# Mutating an antibody Fv against a bacterial DUF503 protein

The target was a bacterial DUF503 domain-containing protein.

Target sequence: MSSTRRKKSNRADGYVGILAVDIHFPENGSLKDKRQFLRGLKANLIRKFGASVAEVGYHELWQRTRLVLSLSSSSCSELEQSLGRMVGFIESRDCRLSTVQKEIIKMEGD

Starting Fv, numbered sequentially along each chain: VH: QVQLVQSGAEVKKPGASVKVSCKASGYTFTDQSVNWMRQAPGQGLEWMGWIGRYGGFTTYADKFQGRVTFTLDTSISTAYMELSRLRSDDTAVYYCARRLYSKSPTQRYFTIWGQGTLVTVSS VL: DVVMTQSPLSLPVTLGQPASISCRSSQSLEDSNGTTYLHWYLQKPGQSPQLLIYLDSKLASGVPDRFSGSGSGTDFTLKISRVEAEDVGVYYCMQNFDAYRTFGQGTKLEIK

Structure prediction before any mutation:
């Protein structure tokens, strides 16, 4: 049963990264302006990083939002790098990034 | 009087490391990142990466991944860039820079650069 | 990485005459909401770079209105309507459309 030989290094571990970010738009004058910005931002986060993105707060405010983002990876170090690139991407947009919270969850294999 | 003041010039041998500091003067680090660039003699600007204000988030340009480390000490408003395993082609002026938001409606932000730090790598 | 290509690399200009510097990106710098993440910097002799124009066409604080920026998608132009002695230096375009930033090679403007 050579196909049943368990490989010592194959643990099938996975990682999930979670970010919660608060973003301010000091010059925003309407909910329409906020929605247009967020549509673009979410589309880019999904397309460039493969992230899942949800708006979770401040829906009625023109100048503030809170997003929760998640990303999975088979490598913790690659996940950390991807989370850093996502934060850098958000920070470089025409907005003010004020709060960043990070969680990384290891999902052990066997 | 908002400034970024960098540490002085350094001379290093190949294989060594260098750590350049960048201290905010006239303000504390706020909600924007610190970016690091370099400029080899007679050459253009090259982006090395950035670090977020909380110190838990970095992006390094691929060329420097594995050799460069950015840190922040927010208690003294100072950012650091450490480059290891130096080679002669790492000879350059190293700059820190950050974006500051203006409250003016017509001037939403501007960029502040440090004065530069010459690092010379020679045997 | 997004490659930024400037032309010309050397630009001698007579005082009082216009100057134009071109920058081309290997991919579009325009976001889905119409914002263009292209910026221009000037590095005067012996100084650190300073921001001239951000988001394609917006003048940074304190920059004279003889400077202007324009462009679309991948092709961008910095113009100086009348060159003054203080305009000497190296001009760089820079993109921050994604998480990485890249600069053009620089255009050295000189008074001839």
């Amino acid at each position: 049963m050579s196909s049943t030989r368990r490989k010592k290094s194959n643990r099938a571990d996975g990682y999930v990264g979670i970010l919660a970010v608060d973003i301010h738009f000091p010059e925003n004058g309407s909910l329409k302006d906020k929605r247009q910005f967020l549509r673009g931002l979410k589309a880019n986060l999904i397309r460039k990083f493969g992230a899942s993105v949800a708006e979770v707060g401040y829906h009625e405010l023109w100048q503030r939002t809170r997003l929760v983002l998640s990303l999975s990876s088979s490598s913790c170090s690659e996940l950390e790098q991807s989370l850093g690139r996502m934060v850098g991407f958000i920070e470089s947009r025409d907005c003010r990034l004020s709060t960043v919270q990070k969680e990384i969850i290891k999902m052990e294999g066997d | 009087q908002v400034q970024l003041v960098q540490s002085g010039a350094e001379v290093k041998k190949p294989g060594a490391s260098v750590k350049v500091s960048c201290k905010a003067s006239g303000y504390t680090f706020t909600d924007q990142s610190v970016n690091w660039m370099r400029q080899a003699p007679g050459q253009g600007l090259e982006w090395m990466g950035w670090i977020g204000r909380y110190g838990g988030f970095t992006t390094y340009a691929d060329k420097f991944q594995g050799r460069v480390t950015f840190t922040l000490d927010t208690s003294i408003s100072t950012a650091y860039m450490e480059l290891s395993r130096l080679r002669s082609d790492d000879t350059a002026v190293y700059y820190c820079a950050r974006r500051l938001y203006s409250k003016s409606p017509t001037q939403r932000y501007f960029t502040i650069w440090g004065q530069g730090t010459l690092v010379t790598v020679s045997s | 990485d997004v490659v930024m290509t400037q032309s010309p690399l050397s630009l001698p200009v007579t005082l009082g005459q216009p100057a134009s510097i071109s920058c081309r990106s290997s991919q579009s710098l325009e976001d889905s909401n119409g914002t263009t993440y292209l910026h221009w910097y000037l590095q005067k002799p012996g100084q650190s770079p300073q921001l001239l124009i951000y988001l394609d066409s917006k003048l940074a604080s304190g920059v004279p209105d003889r400077f202007s920026g324009s462009g679309s998608g991948t092709d961008f132009t910095l113009k100086i309507s009348r060159v003054e002695a203080e305009d000497v230096g190296v001009y760089y375009c820079m993109q921050n459309f994604d998480a990485y930033r890249t600069f053009g090679q620089g255009t050295k403007l000189e008074i001839k």

All structures and binding outcomes here were computed, not measured.

## The light-chain loops on the target's helices

The first variant, with leucine in place of light-chain Tyr100, was level with the starting design by the score and was not kept. Either side chain at this CDR-L3 position lay against the target's helical Arg85, suggesting that the contact did not need a ring.

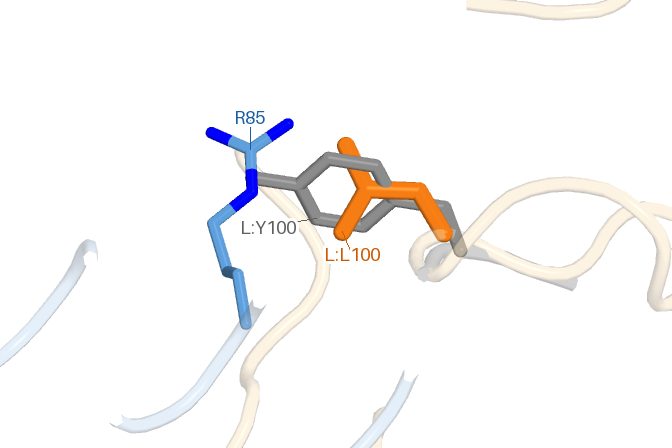
Leucine in place of light-chain Tyr100 near target Arg85, with the old side chain gray, the new one orange and the target blue. In every panel, a dashed line is a polar contact in that particular model; the discussion ignores those that don't recur across predictions.

Asparagine in place of heavy-chain Thr106, together with phenylalanine in place of light-chain Asp31, was predicted to improve binding, and this variant became the running best. In CDR-L1, the aspartate had only grazed target Asn44 and Arg93, whereas the phenylalanine settled against target Phe37, Gly40, Leu41 and Arg93. A glycine among hydrophobic helical residues can leave a hollow that suits a flat ring. Light-chain Arg101 also gained a salt bridge to target Glu91 and a hydrogen bond to target Ser92.

Heavy-chain position 106 made no lasting contact before or after. The phenylalanine was therefore the likelier cause, although neither mutation was tested alone.

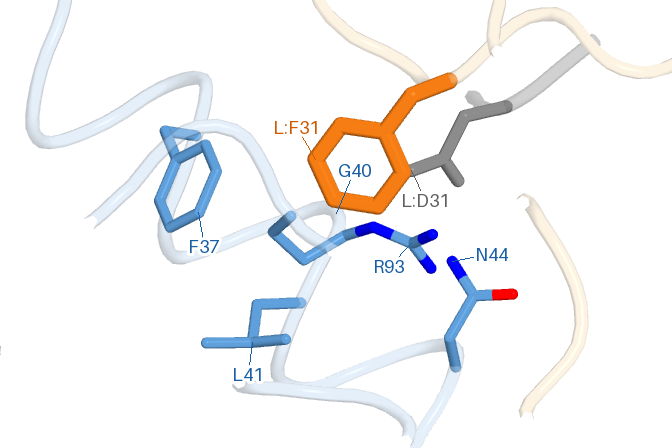
Phenylalanine in place of light-chain Asp31, with target Phe37, Gly40, Leu41, Asn44 and Arg93.

Lysine in place of heavy-chain Pro105 and threonine in place of light-chain Tyr100 left predicted binding about the same, and neither was retained. The lysine lost the proline's marginal contact with target Glu27. The tyrosine had by now been hydrogen-bonding to target Arg85 as well as resting on it, while the shorter threonine scarcely reached it, apparently at little cost.

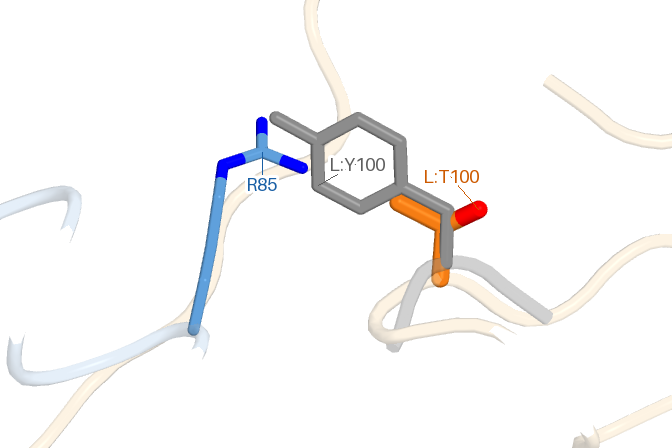
Threonine in place of light-chain Tyr100, beside target Arg85.

## CDR-H1 and target Glu91

A variant with lysine in place of heavy-chain Ser33 and glycine in place of light-chain Ser32 was predicted to bind more weakly than the running best. The heavy-chain serine had hydrogen-bonded to target Glu91. The lysine, despite its complementary charge, hardly met that glutamate, and both heavy-chain Arg99 and light-chain Arg101 lost their salt bridges to it. Another long cation may have crowded the site. The glycine could share the blame, since the light-chain serine's backbone hydrogen bond to target Gln36 also disappeared.

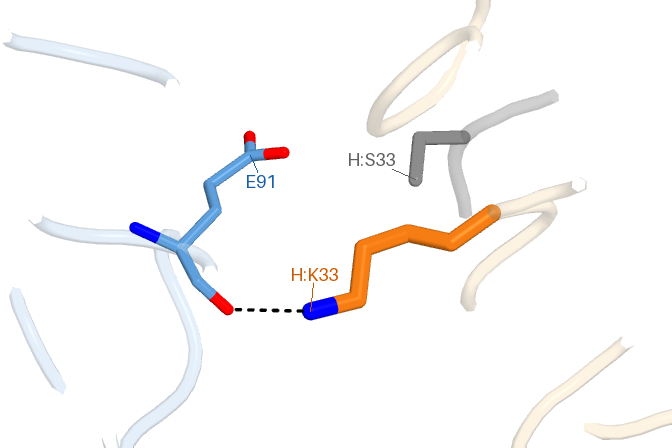
Lysine in place of heavy-chain Ser33, beside target Glu91.

## CDR-L1 and CDR-L3

Tryptophan in place of light-chain Phe31, combined with aspartate in place of light-chain Asn96, made no clear difference by the score, so the running best stood. The tryptophan covered the same patch, extended to target Asn44 and Phe89, and hydrogen-bonded to the backbone of target Phe37. The aspartate preserved the bond from its own backbone to target Arg93. There seemed to be room for a larger ring, but in this pairing the added contacts brought no advantage.

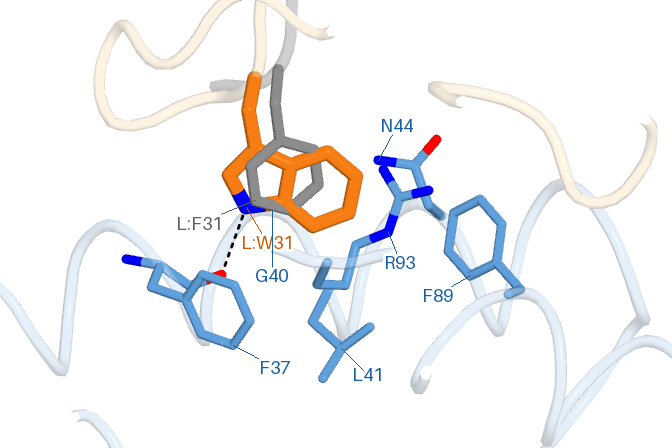
Tryptophan in place of light-chain Phe31, with target Phe37, Gly40, Leu41, Asn44, Phe89 and Arg93.

Histidine in place of light-chain Ser32 was predicted to bind about as tightly as the running best and was set aside. The serine's backbone hydrogen bond to target Gln36 gave way to packing against target Gln36 and Gly40, plausibly an even trade.

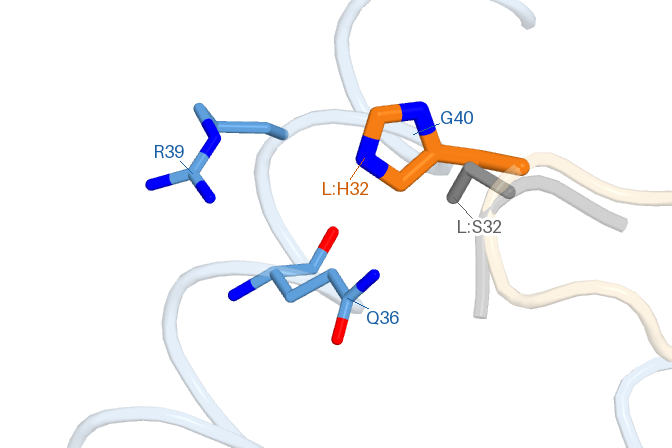
Histidine in place of light-chain Ser32, with target Gln36, Arg39 and Gly40.

With glutamine in place of light-chain Phe31 and glycine in place of light-chain Asn33, the design was inferior by the score. The glutamine lay over target Gly40 and hydrogen-bonded to target Arg93, but no longer packed against the target's Phe37 and Leu41. Light-chain position 33 made only glancing contact either way, so the lost hydrophobic packing was the more likely explanation, though glycine might also have loosened the loop.

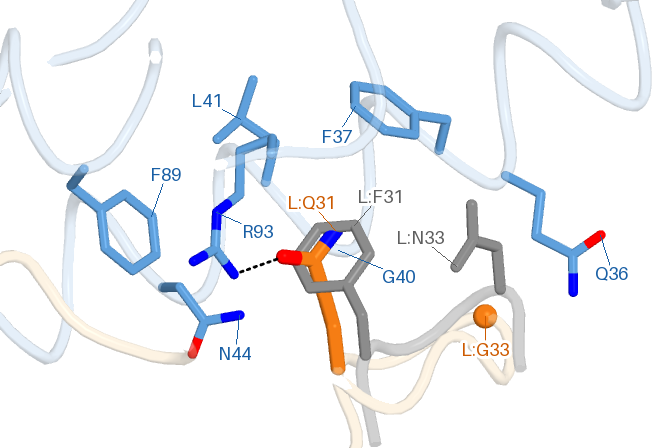
Glutamine and glycine in place of light-chain Phe31 and Asn33, with target residues including Gln36, Phe37, Gly40, Leu41 and Arg93.

Leucine in place of light-chain Tyr100, now made on the running best, was predicted to bind more tightly and was carried forward. The leucine stayed against target Arg85 without the tyrosine's hydrogen bond, and light-chain Asn33 came to rest on target Gln36. Leucine can suit the aliphatic stem of an arginine, but these contacts did not really explain the gain. The same mutation had been neutral in the starting design, so its value may have depended on the mutations acquired since.

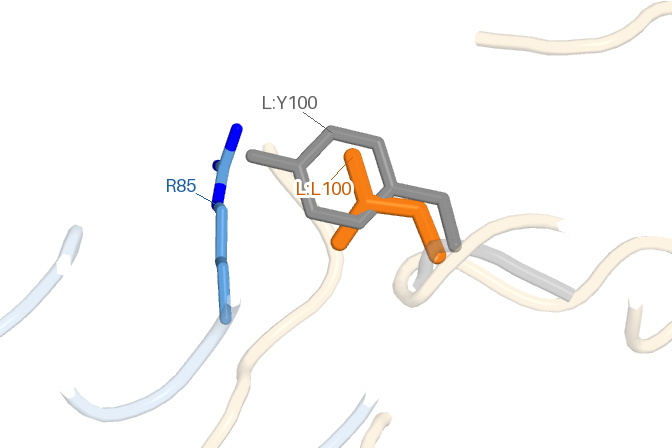
Leucine in place of light-chain Tyr100, beside target Arg85.

Aspartates in place of both light-chain Phe31 and light-chain Phe97 were predicted to impair binding relative to the new running best. Light-chain Asp31 again only brushed target Asn44 and Arg93. Light-chain Asp97 kept its backbone hydrogen bond to target Arg93 and exchanged the ring's packing against target Lys48 and Phe89 for salt bridges to target Lys48 and Arg93. Charged groups pay to shed water, and the new bridges apparently could not make up for losing both rings.

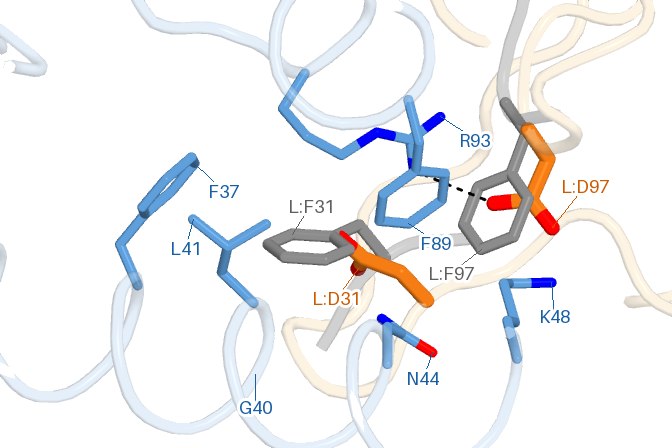
Aspartates in place of light-chain Phe97 and Phe31, with target residues including Phe37, Leu41, Lys48, Phe89 and Arg93.

## Around target Arg93 to Arg96

Aspartate in place of heavy-chain Tyr101, in CDR-H3, was comparable by the score and was not adopted. Like the tyrosine, it leaned on the target's strand residue Arg96, and no salt bridge appeared despite the opposite charges. This ring looked dispensable.

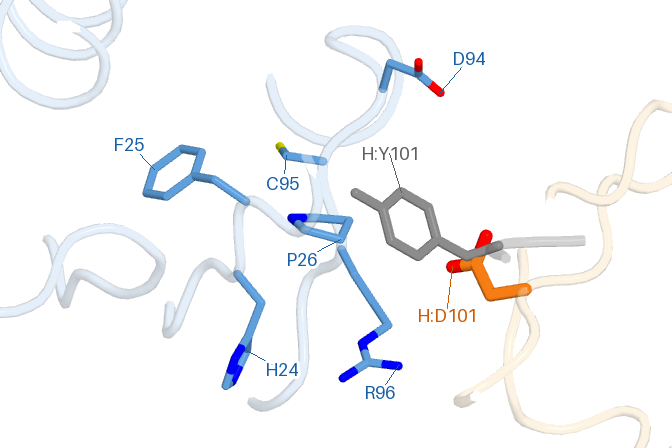
Aspartate in place of heavy-chain Tyr101, with target residues including Pro26, Asp94, Cys95 and Arg96.

Serine in place of light-chain Asn96, with tyrosine in place of light-chain Phe97, was far inferior by the score. Both original residues had hydrogen-bonded to target Arg93 through their backbones, with the ring lying against target Lys48 and Phe89. The variant could not be placed reliably on the target, leaving no new contacts to interpret. The tyrosine's hydroxyl may have fitted poorly, or the serine may have altered the loop in a way the earlier aspartate had not.

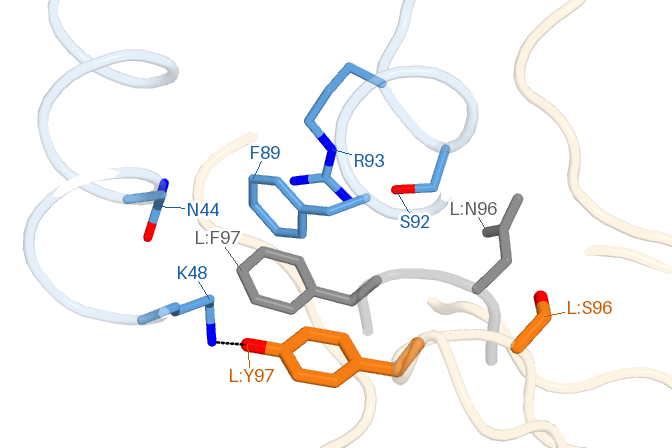
Tyrosine and serine in place of light-chain Phe97 and Asn96, with target Asn44, Lys48, Phe89, Ser92 and Arg93.

The variant with lysine in place of light-chain Phe31 was predicted to bind far more weakly. It too yielded no trustworthy binding geometry, but here a single mutation was responsible. Presumably a positive charge was ill suited to the ring's former site beside the target's hydrophobic Phe37 and Leu41 and its like-charged Arg93.

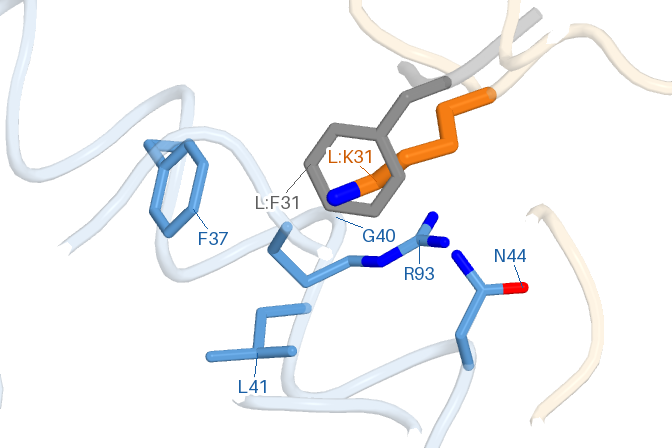
Lysine in place of light-chain Phe31, with target Phe37, Gly40, Leu41, Asn44 and Arg93.

Predicted binding hardly moved with phenylalanine in place of heavy-chain Tyr109, and the running best remained. Without the hydroxyl, this CDR-H3 residue lost its hydrogen bond and packing with target Asp94 and merely skimmed target Ser92. Heavy-chain Arg108 picked up a salt bridge to that same aspartate, which may have compensated.

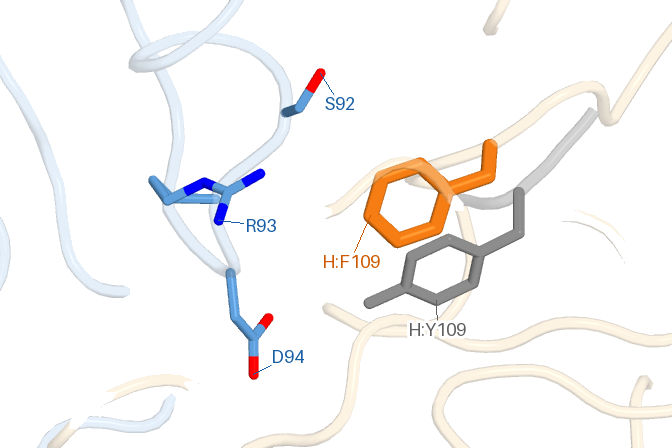
Phenylalanine in place of heavy-chain Tyr109, with target Ser92, Arg93 and Asp94.

## The target's Glu91 helix and the following strand

Leucines in place of light-chain Glu30 and light-chain Arg101 roughly tied with the running best by the score and were not kept. Light-chain position 30 had no persistent contact in either form. The arginine had formed a salt bridge with target Glu91 and hydrogen bonds to target Ser92 and the target Gly88 backbone, all of which vanished. New hydrogen bonds from light-chain Ser32 to the target backbone at Gln36 and Gly40 may have offset the loss, or the arginine contributed less than its contacts suggested.

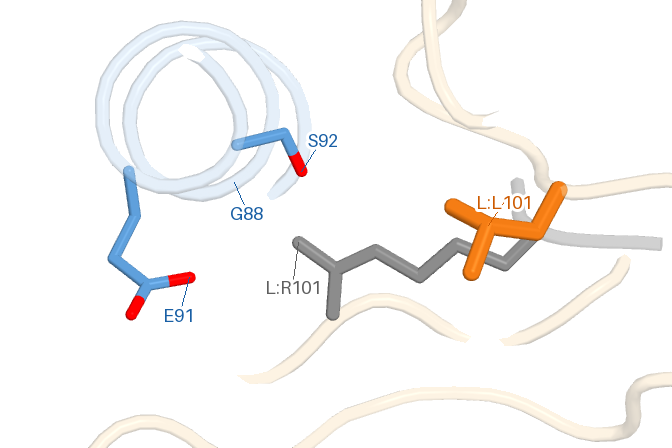
Leucine in place of light-chain Arg101, with target Gly88, Glu91 and Ser92.

Phenylalanine in place of heavy-chain Tyr54, alongside glutamate in place of heavy-chain Lys103, was predicted to leave binding essentially unchanged and was not carried forward. In CDR-H2, a hydrogen bond to the target Ser98 backbone was replaced by packing along the target strand at Leu97, Ser98 and Val100. The charge reversal removed only a faint contact with target Glu27, so that position seemed peripheral.

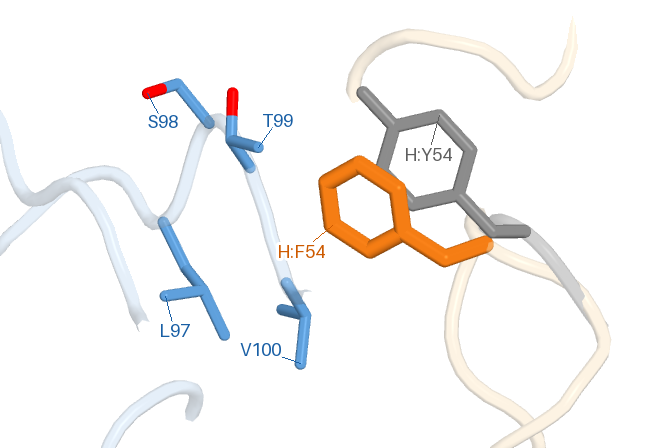
Phenylalanine in place of heavy-chain Tyr54, with target Leu97, Ser98, Thr99 and Val100.

## The whole interface

The best design overall carried asparagine in place of heavy-chain Thr106, phenylalanine in place of light-chain Asp31 and leucine in place of light-chain Tyr100. It was predicted to bind more tightly than the starting design, and its interface was modelled with confidence.

Final sequence: VH: QVQLVQSGAEVKKPGASVKVSCKASGYTFTDQSVNWMRQAPGQGLEWMGWIGRYGGFTTYADKFQGRVTFTLDTSISTAYMELSRLRSDDTAVYYCARRLYSKSPNQRYFTIWGQGTLVTVSS VL: DVVMTQSPLSLPVTLGQPASISCRSSQSLEFSNGTTYLHWYLQKPGQSPQLLIYLDSKLASGVPDRFSGSGSGTDFTLKISRVEAEDVGVYYCMQNFDALRTFGQGTKLEIK

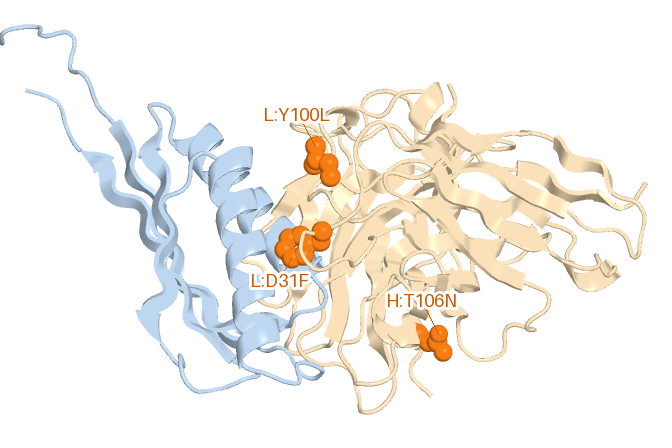
The final complex, with the target pale blue, the binder pale orange and the side chains that differ from the start as orange spheres.

The predictions most clearly favored an aromatic side chain at light-chain position 31, covering target Phe37, Gly40 and Leu41. Phenylalanine sufficed, and a variant with tryptophan kept pace. They also favored leucine at light-chain position 100 against target Arg85, once the other two mutations were present. Keeping light-chain Phe97 against target Lys48 and Phe89, and the small, polar heavy-chain Ser33 beside target Glu91, looked advisable, although both were changed only in paired mutations.

Heavy-chain Trp50 and Phe57 provided aromatic packing around target Val87, and heavy-chain Asp31 paired with target Arg96, but these were never varied. Light-chain positions 32 and 101 and heavy-chain positions 54, 101 and 109 accepted substitutions without predicted gain.

The predictions argued against charged or polar side chains at light-chain position 31, above all lysine. With less certainty, they also disfavored lysine at heavy-chain position 33, and aspartate or tyrosine in place of light-chain Phe97. On the light-chain side, they favored preserving aromatic packing on the target's hydrophobic patches over trading it for hydrogen bonds or salt bridges.